Scientist: The target is a mitochondrial inner membrane protease subunit from Tylenchoidea: MQKSKIFLRRAIHATGIFCTCTAFFDLIGCPMSISGISMLPTLIPGDVVWISKIFSKPATGDIFVFTAPPDPTKNHIKRIVALEGDTARTKQGGRVLVPKNHIWVVSDNAKCPTVLDSRAYGPVNCGLIVGKATCLIWPPSRWSILKDRRNDEKAQIL

The starting binder is a nanobody, numbered sequentially rather than by an antibody scheme: QVQLQESGGGLVQPGGSLRLSCAASGRIFSSYLMSWFRQAPGKEREFVATAELSDGDKFYADSVQGRFTVSRDNAKNTVYLQMNSLKPEDTAVYYCAIHEEEDDDNGPFYWGQGTQVTVSS

The two are predicted to dock like this:
Amino acid sequence: MQKSKIFLRRAIHATGIFCTCTAFFDLIGCPMSISGISMLPTLIPGDVVWISKIFSKPATGDIFVFTAPPDPTKNHIKRIVALEGDTARTKQGGRVLVPKNHIWVVSDNAKCPTVLDSRAYGPVNCGLIVGKATCLIWPPSRWSILKDRRNDEKAQIL
Amino acid sequence: QVQLQESGGGLVQPGGSLRLSCAASGRIFSSYLMSWFRQAPGKEREFVATAELSDGDKFYADSVQGRFTVSRDNAKNTVYLQMNSLKPEDTAVYYCAIHEEEDDDNGPFYWGQGTQVTVSS
């Protein structure tokens, strides 16, 4: 009789803890491991970054995670190099005015022919944003804050 | 699951050559890339070269361009790194990696255990 009330209370508390933890990672931030080479040398495969889901409006130099435009089952992590109202260049040399509520993103490893970013798929709608990469949290030897990088020369051809 | 085995490291004099091998086993898709990284003592791991398994496109870090050549044997799922004109600055543990072309936070990524390359007189 009393055992069923104790079990129910513990089950409710365990469920509450699980739901609180799940909500934290959905709303506040989460870790993300890096598996690609597009952000070399800034991010090395095996790094873990903290992705903040609370961030001020996107700015040039920020590193963002977003749903990959070519494949919505995947995420990309790239650096913002242009914002709405800016003009950016495609791989083919065409000019694109970045639309309202869009960002133009480029890989830090920009010379690698296998990387895919806005130079190939165009501006990214802000609705695709998952979060902002703010710091390296693993491995301990690479703990750091991800700061703005000079990237104007990579982005500005014409 | 993919496993990687590097071999071919060793001691060599400046100006010498060395050929590293990386054999991959397990489930390998044609969309995978094989890459070489290196890590010198007290430094961060750095990219060296990458080759596509399906198309043969190759990309090199500026520090090794013209001296290193990546190649592969698709029948053996093996990639090679031919290192020529070696300098003491090339001394490091060399790691093989296999991964997909796109950056995917859930994509497969596998490291080898590394092979030591030492360039000294």

How does it sit?

Colleague: Every structure and outcome here is a computed prediction, not a measurement. The binder's CDR3 loop forms salt bridges with target Lys74 and Lys78, while CDR2 rests against target Ile37 and the loop around Pro113. Its framework covers target Leu40 and Pro45 and pairs with Arg142.

Scientist: True or false: mutating binder glutamate 100 to threonine weakens binding.

Colleague: True, in the prediction. Glu100 forms a salt bridge with target Lys74, which short, neutral threonine cannot replace, and the variant has no reliable placement. We keep the starting design.

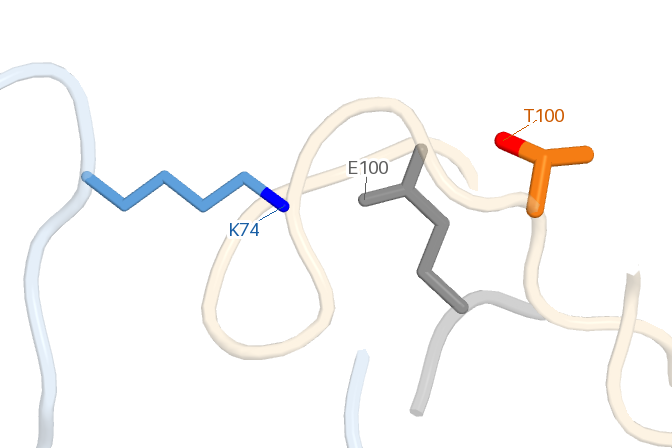
Glutamate 100 to threonine overlaid near target Lys74, with the old side chain gray, the new orange and target residues blue. Dashes in these pictures mark polar contacts in a single prediction; the text follows the consensus of the predictions, so the two can differ.

Scientist: What happens to binding with glutamate 101 to arginine?

Colleague: It probably improves. Glu101 lies against target Thr114, whereas arginine reaches Lys74 and hydrogen-bonds to Thr73 and its backbone, which may explain the gain. This becomes the best design so far.

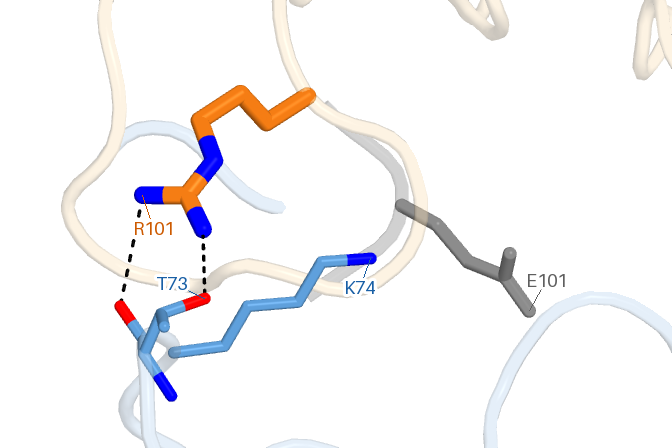
Glutamate 101 to arginine overlaid near target Thr73 and Lys74.

Scientist: Does phenylalanine 109 to leucine leave affinity intact?

Colleague: Predicted affinity actually increases, so leucine stays. The ring touches target Ser35 and Pro45; leucine keeps Pro45, and binder Phe59 picks up target Asn109. A smaller hydrophobic group may fit more easily.

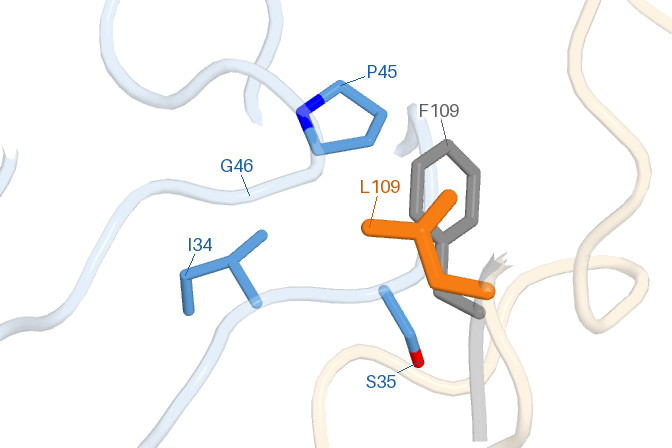
Phenylalanine 109 to leucine beside target Ser35 and Pro45.

Scientist: Might proline 108 to lysine bind more poorly?

Colleague: Yes, poorer binding is expected, so proline stays. It only grazes target Ser35, and lysine finds no lasting partner. Binder His99 gains other contacts but leaves target Ile37, suggesting that proline's rigidity shapes the loop.

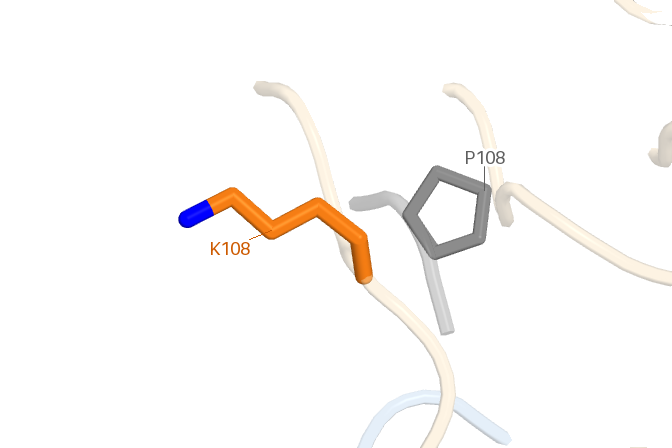
Proline 108 to lysine, with no target residue close enough to draw.

Scientist: What consequence do threonine 50 to tyrosine, glutamate 100 to aspartate and aspartate 105 to glutamate have together?

Colleague: Predicted binding becomes much weaker, and we drop them. Tyr50 adds target Leu40 to its Ile37 contact, and Glu105 exchanges Met32 for partners including Lys78. But the shorter Asp100 misses Lys74, the binder shifts, and its bridge to Arg142 breaks. No single mutation can be blamed.

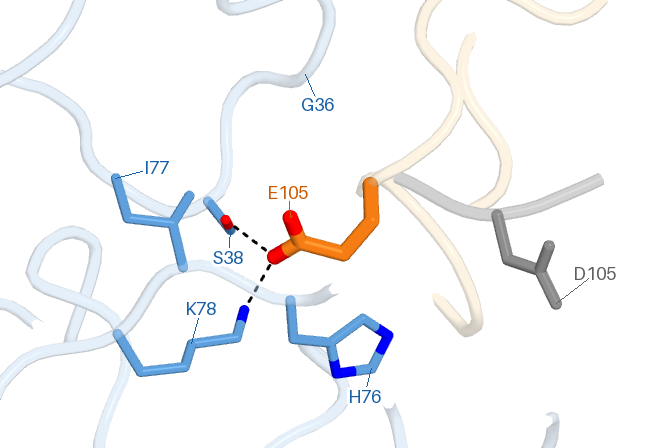
Aspartate 105 to glutamate overlaid near target Ser38, His76 and Lys78.

Scientist: True or false: glutamate 100 to glycine, arginine 101 to lysine and glycine 107 to alanine together bind less well than the best design so far.

Colleague: True, as modelled, so none is kept. Neither Gly100 nor Lys101 holds the target, and Ala107 touches target Ser35 without glycine's backbone hydrogen bond. The binder shifts, and the bridges to Lys74 and Arg142 both go.

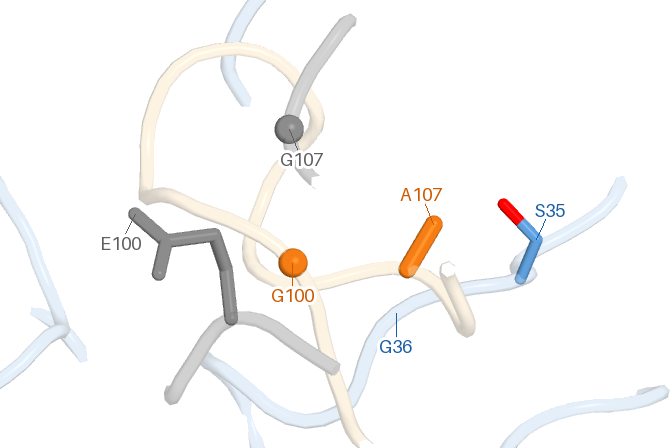
Glycine 107 to alanine and glutamate 100 to glycine overlaid near target Ser35 and Gly36.

Scientist: What happens with proline 108 to alanine?

Colleague: Binding probably deteriorates, so proline remains. Both residues just brush target Ser35. New hydrogen bonds appear elsewhere, but binder His99 again leaves target Ile37, consistent with a structural role for proline.

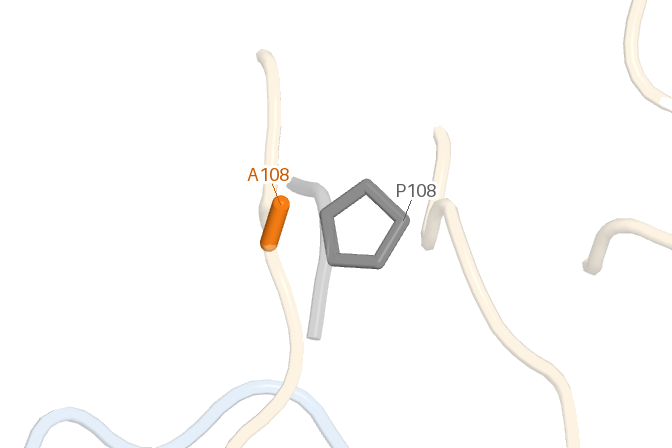
Proline 108 to alanine, with no target residue within drawing range.

Scientist: Does glutamate 102 to tyrosine leave affinity intact?

Colleague: No, predicted affinity drops sharply, and we discard it. Glu102 has no stable partner, yet with tyrosine no convincing complex emerges. The contacts don't explain this, though bulk or lost charge could matter near the target's lysines.

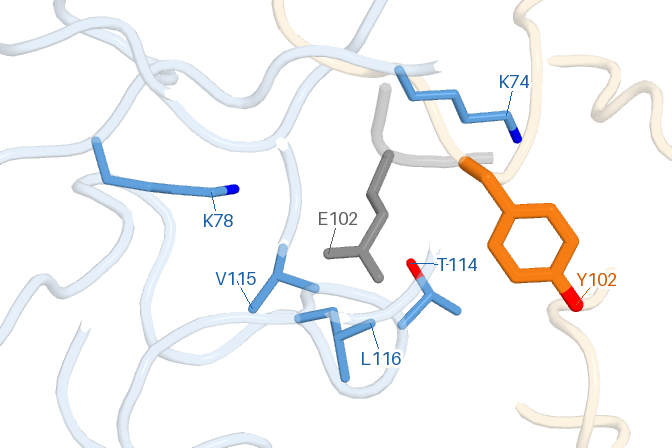
Glutamate 102 to tyrosine overlaid near target Lys74, Lys78 and Leu116.

Scientist: Might glutamate 52 to lysine, aspartate 57 to threonine and aspartate 103 to serine together bind more poorly?

Colleague: No, they should bind better, and all three carry forward. Position 52 gives up a faint touch on target Thr114. Thr57 meets Pro113, and Ser103 brushes the region around Ser35, where neither aspartate has a steady contact. Binder Arg101 now hydrogen-bonds to Thr114's backbone. Shedding poorly paired acids may help, but the credit is shared.

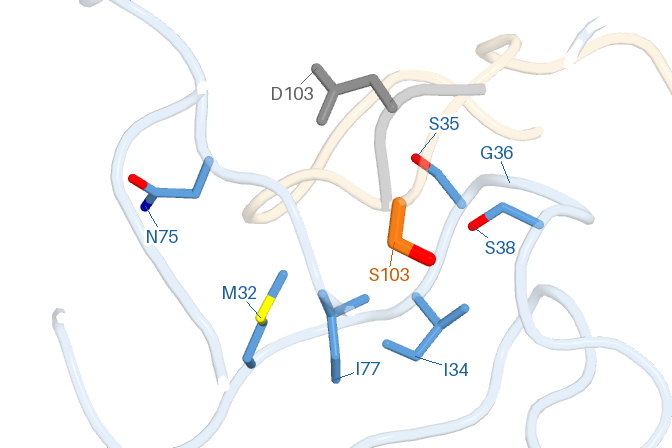
Aspartate 103 to serine among target Ile34, Ser35, Gly36 and Asn75.

Scientist: What consequence does lysine 58 to threonine have?

Colleague: Essentially none is predicted. Either residue only skims target Pro113, so there seems little to gain or lose. Lysine stays.

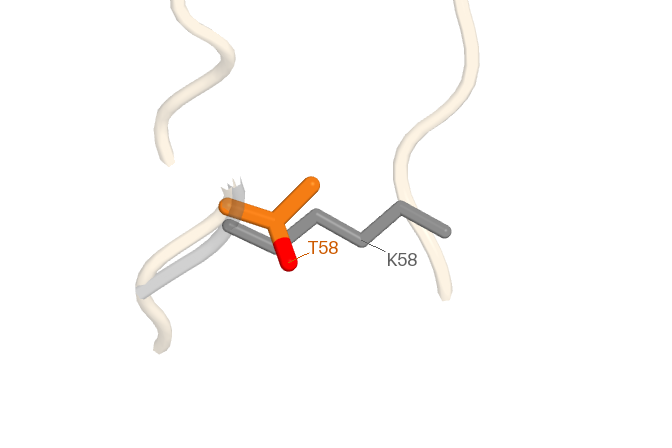
Lysine 58 to threonine, with no target residue near enough to show.

Scientist: True or false: phenylalanine 59 to methionine weakens binding.

Colleague: True, by prediction, so phenylalanine stays. Its ring spans target Asn109, Lys111, Cys112 and Pro113, while methionine retains only Lys111. Despite a new salt bridge from binder Asp62 to Lys111, this loop seems to prefer a broad, flat partner.

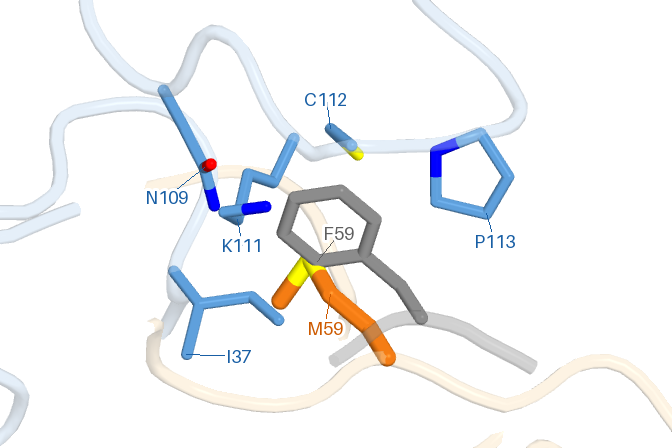
Phenylalanine 59 to methionine beside target Asn109, Lys111, Cys112 and Pro113.

Scientist: What happens with histidine 99 to asparagine?

Colleague: Binding probably deteriorates a great deal, so histidine remains. Both hydrogen-bond to target Ser35's backbone, but only histidine presses against Ile37. The binder shifts and its Arg101 leaves target Thr114. Extra bonding to Ser35 apparently cannot replace the ring.

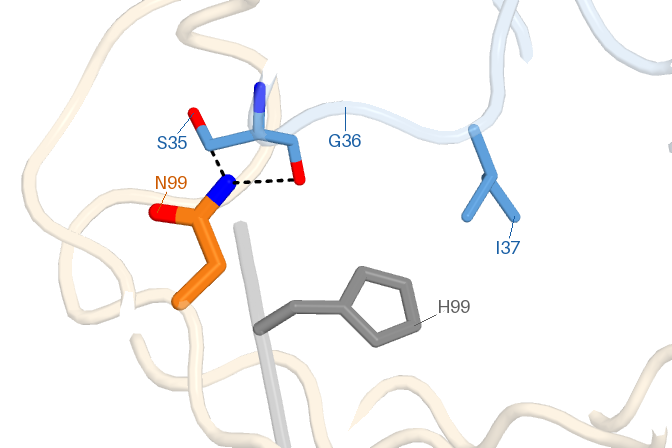
Histidine 99 to asparagine near target Ser35, Gly36 and Ile37.

Scientist: Do threonine 57 to aspartate, glycine 107 to leucine and leucine 109 to tyrosine together leave affinity intact?

Colleague: No, predicted affinity falls steeply, and none is kept. Asp57 adds target Thr114 to its Pro113 contact, Leu107 reaches Lys74, and Tyr109 retains Ser35 and Pro45. However, binder Phe59 loses Pro113 and His99 loses Ile37. Added bulk may distort CDR3, though the causes aren't separable.

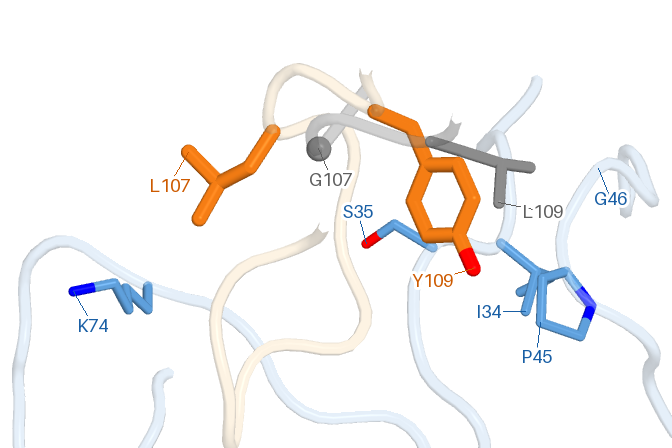
Leucine 109 to tyrosine and glycine 107 to leucine near target Ser35, Pro45 and Lys74.

Scientist: Might glutamate 102 to aspartate bind more poorly?

Colleague: No, binding should be similar. Glu102 now rests on target His76, and aspartate hydrogen-bonds to it through the binder backbone. Either acid seems acceptable, and glutamate stays.

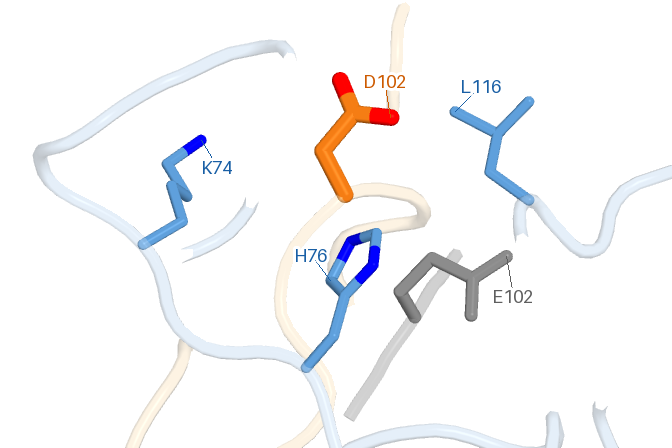
Glutamate 102 to aspartate overlaid near target Lys74, His76 and Leu116.

Scientist: What consequence does returning arginine 101 to glutamate have?

Colleague: Predicted binding is about unchanged. Glutamate still touches target Thr114 but loses its backbone hydrogen bond and the Leu116 contact, while binder Asp104 gains a bond to target Ser35. Arginine stays, though its earlier advantage apparently depends on the surrounding sequence.

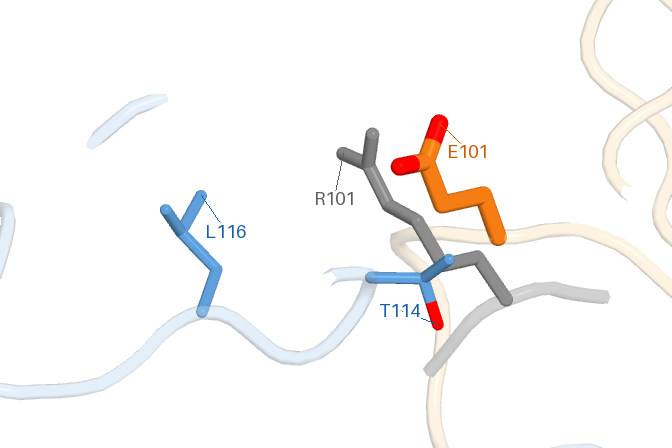
Arginine 101 to glutamate beside target Thr114 and Leu116.

Scientist: True or false: phenylalanine 59 to methionine, glutamate 100 to arginine and serine 103 to threonine together weaken binding.

Colleague: True, computationally, so we drop them. Thr103 makes firmer contact with target Ile34 and Ile77, but Met59 loses Asn109, and Arg100 puts a positive charge beside Lys74. Repulsion may contribute, although methionine alone already fares worse.

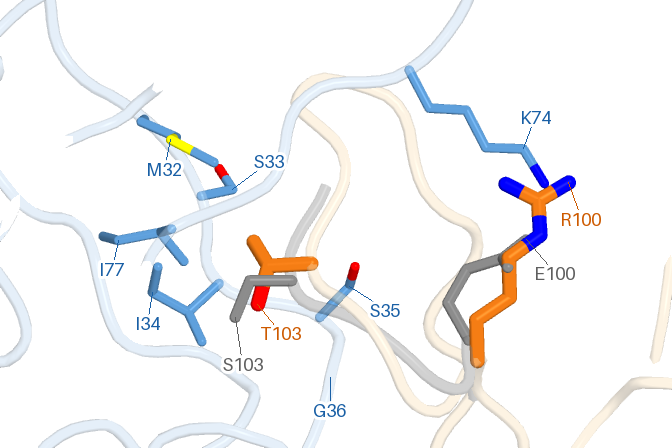
Serine 103 to threonine and glutamate 100 to arginine near target Ile34, Lys74 and Ile77.

Scientist: What happens with aspartate 105 to threonine?

Colleague: Binding probably improves, and threonine is kept. Aspartate hydrogen-bonds to target Asn75, whereas threonine settles against Met32 and Ile77, nonpolar neighbors that plausibly suit its methyl group. Binder Asp104 also gains backbone hydrogen bonds with target Ser35 and Gly36.

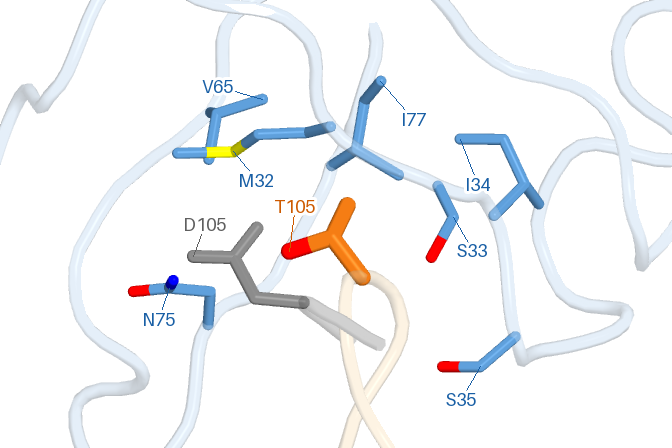
Aspartate 105 to threonine among target Met32, Asn75 and Ile77.

Scientist: Which design is best overall?

Colleague: That one, carrying Lys52, Thr57, Arg101, Ser103, Thr105 and Leu109. It is predicted to bind far better than the start, with a confidently modelled interface: QVQLQESGGGLVQPGGSLRLSCAASGRIFSSYLMSWFRQAPGKEREFVATAKLSDGTKFYADSVQGRFTVSRDNAKNTVYLQMNSLKPEDTAVYYCAIHERESDTNGPLYWGQGTQVTVSS

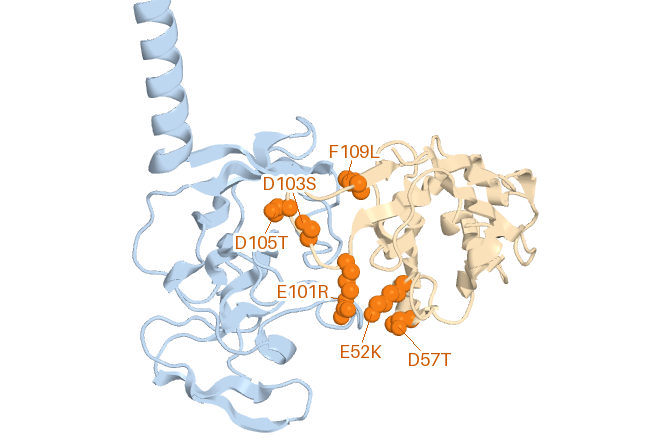
The final complex, with the target pale blue, the binder pale orange and side chains that differ from the start as orange spheres.

Scientist: So what does this target want from a binder?

Colleague: The predictions favor a CDR3 that hydrogen-bonds along target Ser33 to Gly36, with binder Glu100 facing target Lys74 and Asp104 facing Lys78. They favor rings at binder 59 and 99, against the target's Pro113 loop and Ile37 respectively. Modest nonpolar surfaces suit 105 and 109: threonine against target Met32 and Ile77, leucine against Pro45. The framework continues to cover target Leu40 and Pro45 and pair with Arg142.

Binder positions 58 and 101 tolerate the alternatives tried singly, and 102 accepts either acid. The predictions argue against replacing Glu100 or Pro108, removing either ring, or putting tyrosine at 102. Enlarging Gly107 also looks risky, though it appears only alongside other mutations.